Substitutions in a helical minibinder against the chaperone Skp

The starting design is a 65-residue minibinder, two helices joined by a short loop, set against the bacterial molecular chaperone Skp. Every structure and binding effect described here is computed, not measured.

Target sequence: MKKIGVLTVIMILTTAMAVAQKYAFVDSEYIRKNIPAFTTAQEQLDNLSEQWEKEVADGYAVVEQIYKAYQNEAVLLSQDMKTKREEAVIAKEQEMKELQNKYFGMEGELFKKREELVKPIQDEILKAIKDIAVEGSYAVIFDTAAGGNILFANPKYDISDQVLEKLGYNN

Starting binder: MDLRRELKKFMKKKIKQMKAYLKLSNGPFFNGEDYEWTERRIKKYEESYERLYNKFAKFIREEAQ

Predicted structure:
Amino acid sequence: MKKIGVLTVIMILTTAMAVAQKYAFVDSEYIRKNIPAFTTAQEQLDNLSEQWEKEVADGYAVVEQIYKAYQNEAVLLSQDMKTKREEAVIAKEQEMKELQNKYFGMEGELFKKREELVKPIQDEILKAIKDIAVEGSYAVIFDTAAGGNILFANPKYDISDQVLEKLGYNN
Amino acid sequence: MDLRRELKKFMKKKIKQMKAYLKLSNGPFFNGEDYEWTERRIKKYEESYERLYNKFAKFIREEAQ
């Protein structure tokens, strides 16, 4: 009975220690800001976006110019010329609709470029986090980046710099 | 009433939403609700633009009469 009681207490204490789970935090915004390839990718996407937005704006200005010219001149045009001028406006507007969808559509060029440049970097970060979690026997790793629902993360448990080091960025 | 102004407005809204969609990669890794919500807004603006384009094309063709 006494030997069984001691073994039961040891079992209970051992079980309580085994329930203590390991966790950590990462700041994904901080990690990405410290990866030069991510910063370069963001700059490239911003530059392409600005360039393509200007191209669309310039083309739309041409539509406005053609339409205004037609409105000002319509009283002087034959019926056949009115139809031709109106179809030119419609055709240019269609061209601009197609161009904006090409660049800024959900499967457009800007989206594809982001997938090319950013997704591989995000996948590498996630793999590094997963490898650290497995190697360190973490039960869970939380992301504290702005816009999350974590109100406080003790810096003692923040492993963001370990993630950067594993990726080869010595901070 | 001004179909040209409305077309321009929705074109700008769509571009703004696509830029916002791409910047979601700067936030938390698992923000699928934000991606889904932004996708719906982009599709909504695309549909609105298409309706207005068809309306504009009809309007300008009738002016030729």
């Amino acid at each position: 009975m006494k030997k069984i009681g001691v073994l039961t207490v040891i079992m209970i204490l051992t079980t309580a220690m085994a329930v203590a789970q390991k966790y950590a935090f990462v700041d994904s915004e901080y990690i990405r800001k410290n990866i030069p390839a991510f910063t370069t990718a963001q700059e490239q996407l911003d530059n392409l976006s600005e360039q393509w937005e200007k191209e669309v704006a310039d083309g739309y200005a041409v539509v406005e110019q053609i339409y205004k010219a037609y409105q000002n001149e319509a009283v002087l045009l034959s019926q056949d010329m009115k139809t031709k001028r109106e179809e030119a406006v419609i055709a240019k507007e269609q061209e601009m609709k197609e161009l904006q969808n090409k660049y800024f559509g959900m499967e457009g060029e800007l989206f594809k470029k982001r997938e090319e440049l950013v997704k591989p970097i995000q996948d590498e970060i996630l793999k590094a986090i997963k490898d650290i979690a497995v190697e360190g026997s973490y039960a869970v790793i939380f992301d504290t980046a702005a816009g999350g629902n974590i109100l406080f993360a003790n810096p003692k448990y923040d492993i963001s710099d370990q993630v950067l080091e594993k990726l080869g960025y010595n901070n | 009433m001004d179909l040209r102004r409305e077309l321009k407005k929705f074109m700008k809204k769509k571009i703004k939403q696509m830029k916002a969609y791409l910047k979601l990669s700067n936030g938390p890794f698992f923000n699928g609700e934000d991606y889904e919500w932004t996708e719906r807004r982009i599709k909504k603006y695309e549909e609105s633009y298409e309706r207005l384009y068809n309306k504009f094309a009809k309007f300008i063709r009738e002016e030729a009469q």

The binder lies along a largely helical face of Skp. Its first helix runs from Arg4, which pairs with target Glu64 and Glu93, through Met11, Ile15, Met18, Tyr21 and Leu22, which cover a stretch including target Tyr60, Phe104, Met106, Leu110 and Phe111. In the loop, Phe29 rests against target Ile125 and Leu126. The second helix returns past target Met106 and Lys97, bringing Phe56 and Ile60 onto target Tyr67 and Val89. Each round modifies the incumbent, the best design so far.

Round 1. The Phe56Trp variant is predicted to bind neither more strongly nor more weakly than the starting design. The larger ring keeps target Val89 and reaches Ile90 and Glu93, but leaves Tyr67, so the new packing may simply offset the old. The incumbent stands.

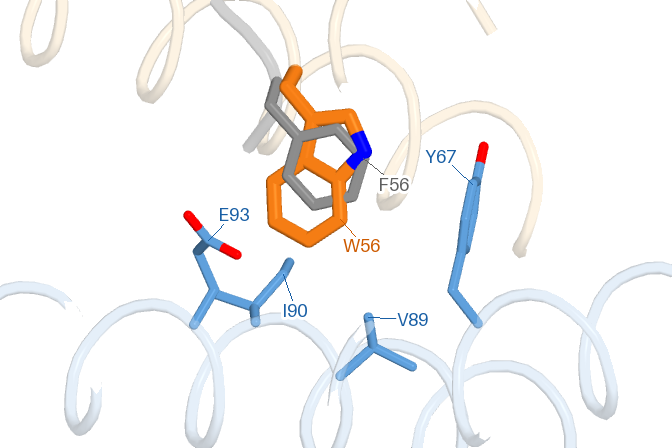
Phe56Trp beside target Tyr67, Val89, Ile90 and Glu93, with the old side chain gray, the new one orange and the target's residues blue. Throughout, dashed lines are the polar contacts of just the one model drawn; the text follows the consensus of the predictions, so the two can differ.

Round 2. Ile60Asn sharply decreases predicted affinity and is discarded. Isoleucine packs against target Tyr67, Glu86, Val89 and Ile90, whereas the asparagine variant has no reliable placement on Skp. A polar amide is probably a poor match for this mostly nonpolar patch.

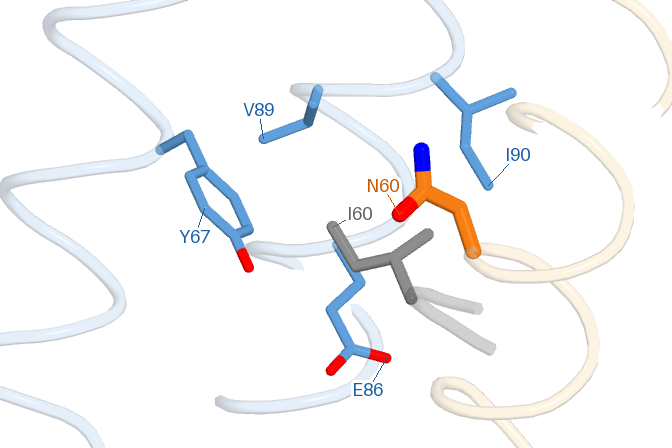
Ile60Asn with target Tyr67, Glu86, Val89 and Ile90.

Round 3. Gly27Ser/Arg61Ser makes the binder engage Skp about as well as before in the model, and the incumbent stays. The backbone hydrogen bond at binder position 27 moves from target Arg32 to Gln122. Ser61 gives up arginine's salt bridge to target Glu87 and its packing on Ile90, which suggests that these are dispensable or offset elsewhere.

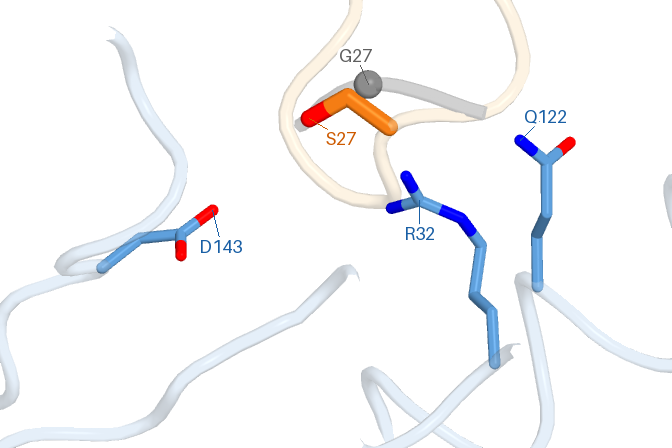
Gly27Ser near target Arg32, Gln122 and Asp143, with the old binder laid onto the new pose.

Round 4. Arg4Tyr/Leu7Val seems, by calculation, to disfavor the complex strongly and is dropped. No dependable pose remains. Tyrosine cannot replace arginine's salt bridges to target Glu64 and Glu93, a plausible cause since Leu7 only grazes the target, but the substitutions are not separated.

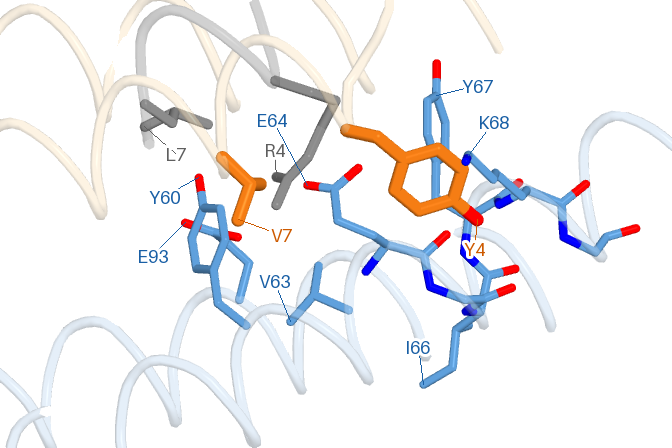
Arg4Tyr/Leu7Val overlaid on the earlier pose, near target Tyr60, Glu64, Tyr67 and Glu93.

Round 5. With Tyr21Trp/Leu22Ile applied, binding is expected to be maintained, and the incumbent is unchanged. Trp21 keeps target Phe111 while exchanging Met106 for Arg114, and Ile22 meets Leu110 and Arg114 as leucine does. Both remain bulky and hydrophobic, which may explain the tolerance.

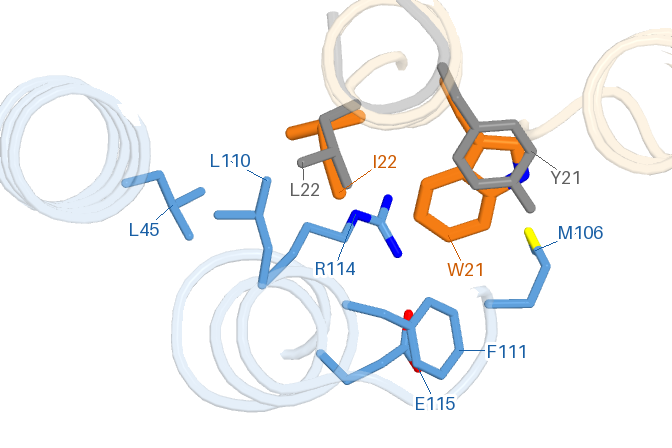
Tyr21Trp/Leu22Ile among target Met106, Leu110, Phe111 and Arg114.

Round 6. The Gly27Glu/Ile60Val variant is the stronger predicted binder and becomes the incumbent. Glu27 makes a backbone hydrogen bond to target Gln122 in place of Arg32, and Val60 holds Tyr67, Glu86 and Ile90 while releasing Val89. The same backbone switch brings no net gain in round 3, so the contacts do not explain the improvement, and neither substitution can take the credit.

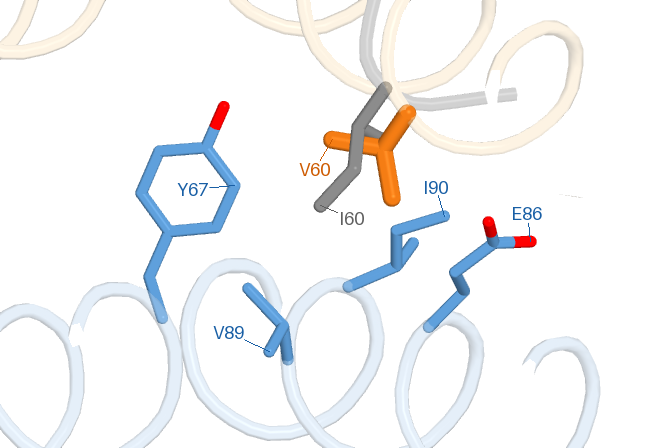
Ile60Val with target Tyr67, Glu86, Val89 and Ile90.

Round 7. Ser25Met/Phe56Arg lowers computed affinity steeply and is set aside. The model cannot place this variant with confidence. Methionine lacks the hydroxyl that bonds to target Arg114, and arginine puts a charge where phenylalanine meets target Tyr67 and Val89; either could be responsible.

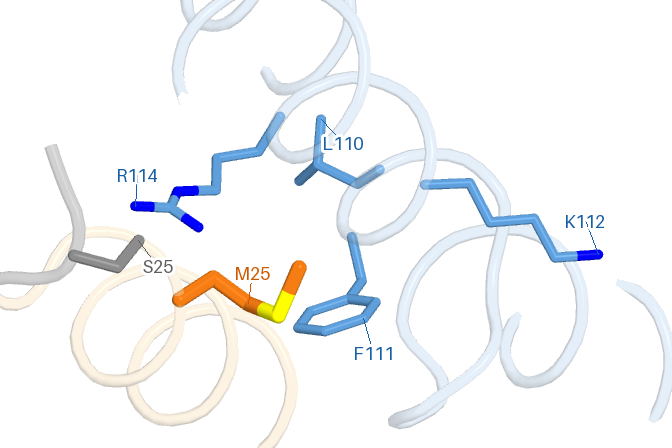
Ser25Met overlaid on the earlier pose, near target Leu110, Phe111 and Arg114.

Round 8. Leu7Tyr/Tyr21Arg makes the binder bind far worse in the prediction, leaving no credible pose, and is rejected. Arg21 replaces the ring that lies on target Phe111 with a flexible, charged chain, while Tyr7 adds bulk where leucine just brushes target Glu93. Their separate effects are unknown.

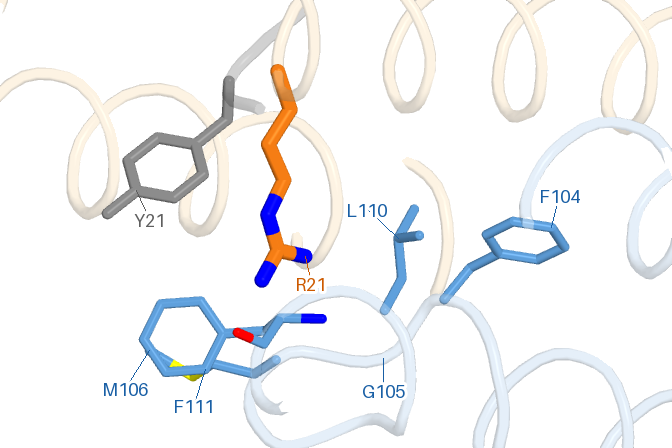
Tyr21Arg with target Phe104, Met106, Leu110 and Phe111.

Round 9. Relative to the incumbent, Phe30Gln/Glu46Asp is modelled to disfavor the complex heavily and is not kept. Gln30 loses phenylalanine's light touch on target Arg114 and Gln122, and binder position 46 skims target Asn101 either way. These marginal contacts do not account for so large a loss; an effect on the binder's own loop or helix is possible.

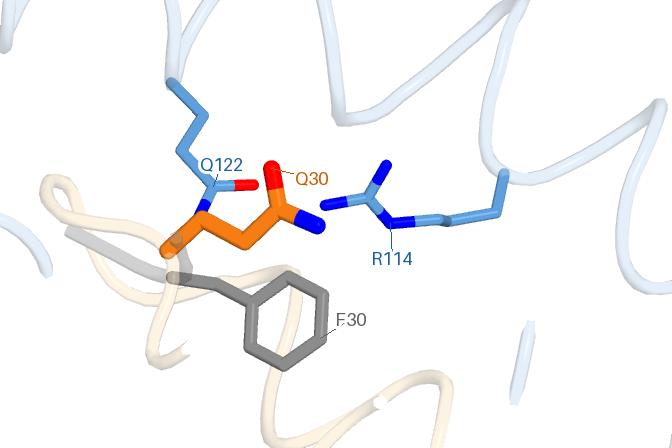
Phe30Gln near target Arg114 and Gln122.

Round 10. With Arg4Gln/Glu63Phe applied, predicted binding is greatly reduced, and the incumbent stays. The variant has no settled pose. Glu63 is peripheral, lightly touching target Tyr67, Tyr70 and Glu86, whereas Gln4 removes the charge facing target Glu64 and Glu93. Together with round 4 this points to Arg4, though both results involve a second substitution.

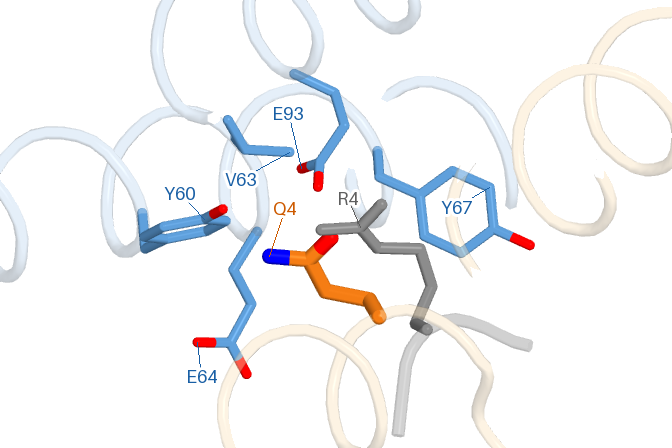
Arg4Gln with target Tyr60, Glu64, Tyr67 and Glu93.

Round 11. The Tyr21Val variant is a much weaker binder in the model and is discarded. Tyrosine's packing on target Phe111 is lost along with any trustworthy pose. Since tryptophan is tolerated in round 5, the position probably needs a large aromatic ring, and a short hydrophobic side chain falls short.

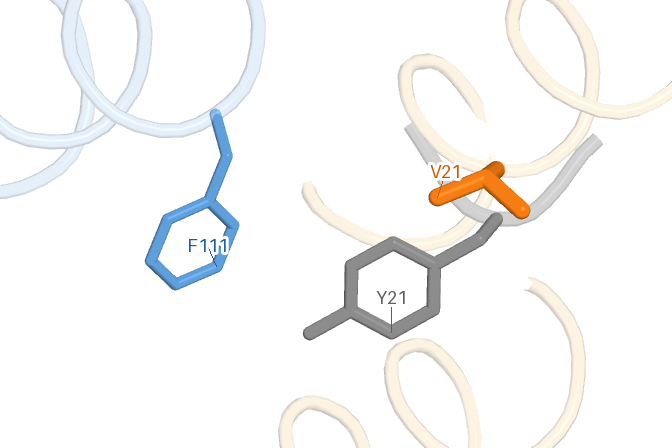
Tyr21Val beside target Phe111.

Round 12. Ile42Arg/Val60His brings a large decrease in predicted affinity and is dropped. No convincing pose emerges. Both substitutions replace an aliphatic contact with a larger, polar side chain, one at target Met106 and the other at target Tyr67 and Ile90. The result echoes Ile60Asn, but Arg42 may share the blame.

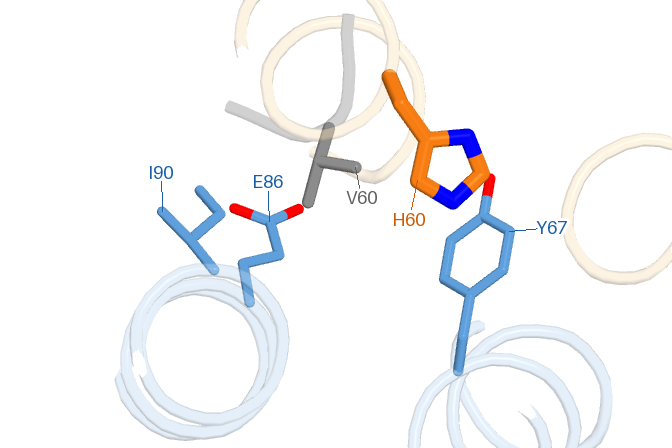
Val60His overlaid on the earlier pose, with target Tyr67, Glu86 and Ile90.

Round 13. Leu22Ile makes the binder bind better by calculation, and the variant becomes the incumbent. Its partners remain target Leu110 and Arg114, so the contacts alone do not explain the gain; the branched side chain may fit more snugly. In round 5, either Trp21 or the different background may mask this benefit.

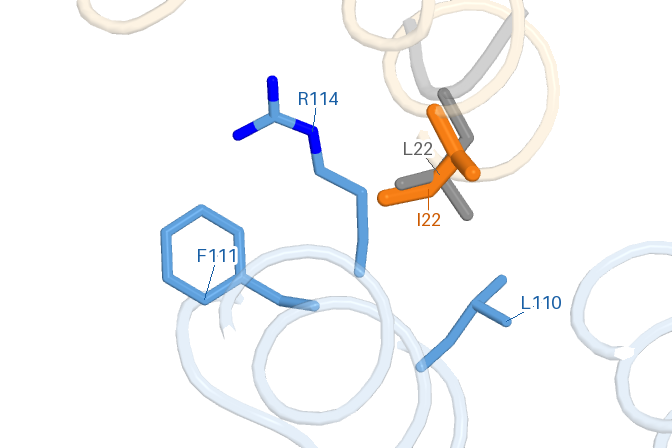
Leu22Ile with target Leu110, Phe111 and Arg114.

Round 14. Lys12Phe/Phe56Trp seems to favor complex formation in the prediction, and both substitutions are carried forward. Lys12 has no stable partner, whereas Phe12 lies on target Val56 and Ala57. Trp56 adds target Ile90 and Glu93 and, unlike in round 1, retains Tyr67 as well as Val89. More buried nonpolar surface is a likely reason. The earlier tie for Trp56 hints at a role for Phe12, but the background has changed, so the credit cannot be divided.

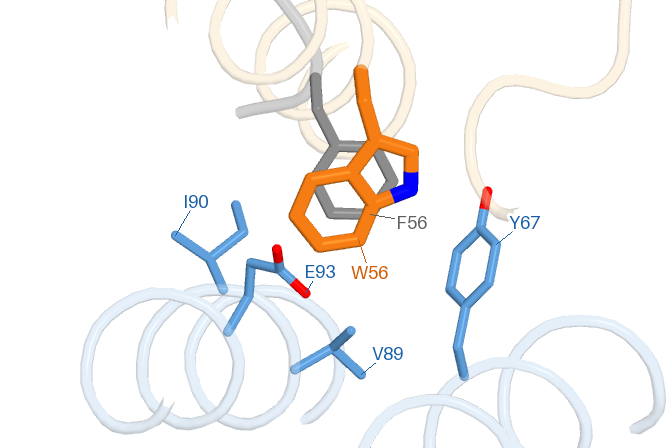
Phe56Trp with target Tyr67, Val89, Ile90 and Glu93.

Round 15. With Lys19Arg/Ser25Leu applied, binding is expected to be reduced, and the incumbent holds. Arg19 keeps the salt bridge to target Glu53 and adds a hydrogen bond to Ser49. Leu25 gains packing on target Phe111 but loses serine's side-chain hydrogen bond to Arg114, while binder Tyr21 shifts from Phe111 to Met106. Leucine may be displacing a useful aromatic contact, although Arg19 is not excluded.

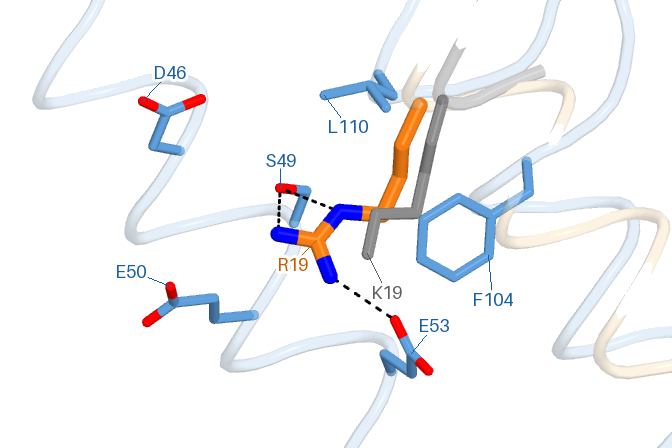
Lys19Arg with target Asp46, Ser49, Glu53 and Phe104.

Round 16. The Lys14Gln/Ile22Lys variant is predicted to be by far the weaker binder and is rejected. Its position on Skp is uncertain. Lys22 would bring a positive charge against target Leu110 and Arg114, a likely mismatch, while Gln14 alters the side chain that hydrogen-bonds to target Gln100.

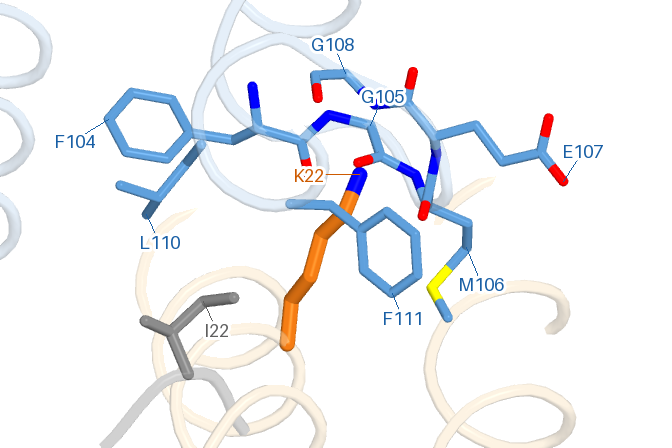
Ile22Lys overlaid on the earlier pose, near target Phe104, Met106, Leu110 and Phe111.

Round 17. Lys8Gln/Trp56His cuts computed affinity sharply and is not adopted. Gln8 still rests on target Tyr60, but His56 keeps only Ile90, abandoning Tyr67, Val89 and Glu93. Binder Arg4 also loses its salt bridge to Glu93. The smaller, more polar ring is the likelier cause, as it seems unable to cover this patch.

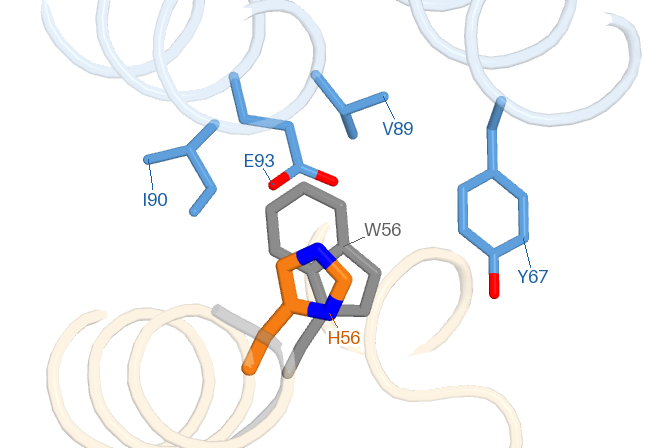
Trp56His with target Tyr67, Val89, Ile90 and Glu93.

Round 18. Ile22Glu/Tyr49Asn makes modelled binding much worse, with no reliable pose, and is discarded. Glu22 puts a carboxylate against target Leu110, and nearby Arg114 does not rescue the variant. Asn49 removes the ring that lies along target Lys97 and hydrogen-bonds to Glu93. With round 16, this suggests that binder position 22 dislikes either charge, though neither is tested alone.

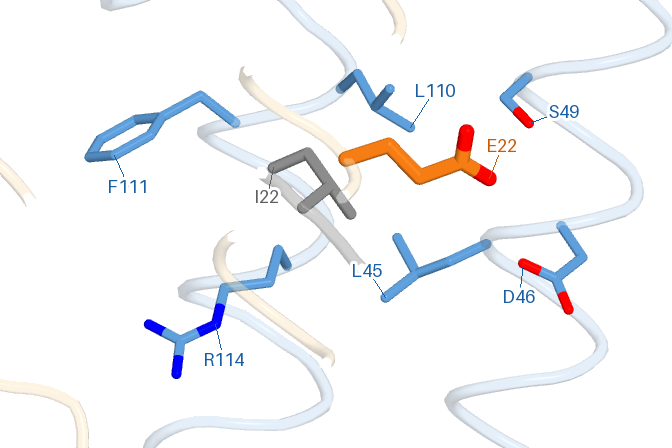
Ile22Glu overlaid on the earlier pose, near target Leu45, Leu110, Phe111 and Arg114.

Round 19. Leu7Arg/Phe29Leu is computed to disfavor the complex strongly, so the incumbent stays. Arg7 forms salt bridges to target Glu64 and Glu93, but binder Arg4 loses its bridge to Glu93 and its contacts with Tyr60 and Tyr67. Leu29 keeps target Ser28, Ile129 and Asp143 but no longer reaches Val26 or Ile125. Competition between the arginines and an underfilled loop site are both plausible.

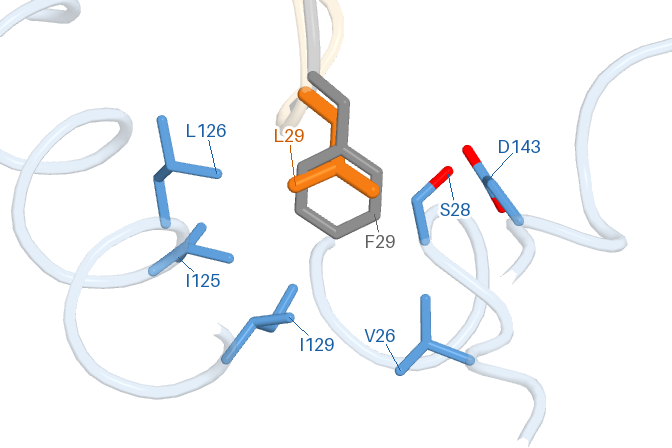
Phe29Leu with target Val26, Ser28, Ile125, Ile129 and Asp143.

The best design overall is the round 14 variant, carrying Lys12Phe/Leu22Ile/Gly27Glu/Phe56Trp/Ile60Val. It is predicted to bind far better than the start, and its interface is modelled with confidence.

Final binder: MDLRRELKKFMFKKIKQMKAYIKLSNEPFFNGEDYEWTERRIKKYEESYERLYNKWAKFVREEAQ

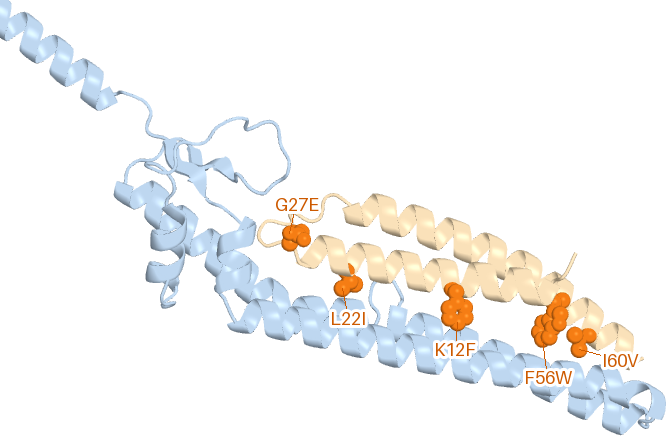
The whole final complex, with the target pale blue, the binder pale orange and the side chains that differ from the start as orange spheres.

Against Skp, the predictions favor nonpolar packing spread along both helices and the loop. The clearest preferences are a large aromatic at binder position 21 for target Phe111, isoleucine at 22 for Leu110 and Arg114, and valine or isoleucine at 60 for Tyr67 and Ile90. Paired substitutions support tryptophan or phenylalanine at 56 for the Tyr67 and Val89 patch, phenylalanine at 12 for target Val56 and Ala57, and keeping both loop phenylalanines, at 29 and 30. Binder Met11, Ile15 and Met18 fill the middle of the interface but are untested.

Among polar residues, the predictions favor retaining Arg4 opposite target Glu64 and Glu93, and Ser25 beside target Arg114, again on paired evidence. Binder positions 27 and 61 appear more forgiving. They argue against charged or polar side chains at the nonpolar sites, against shrinking the aromatic anchors, and against assuming that an added salt bridge will help when it competes with an existing one.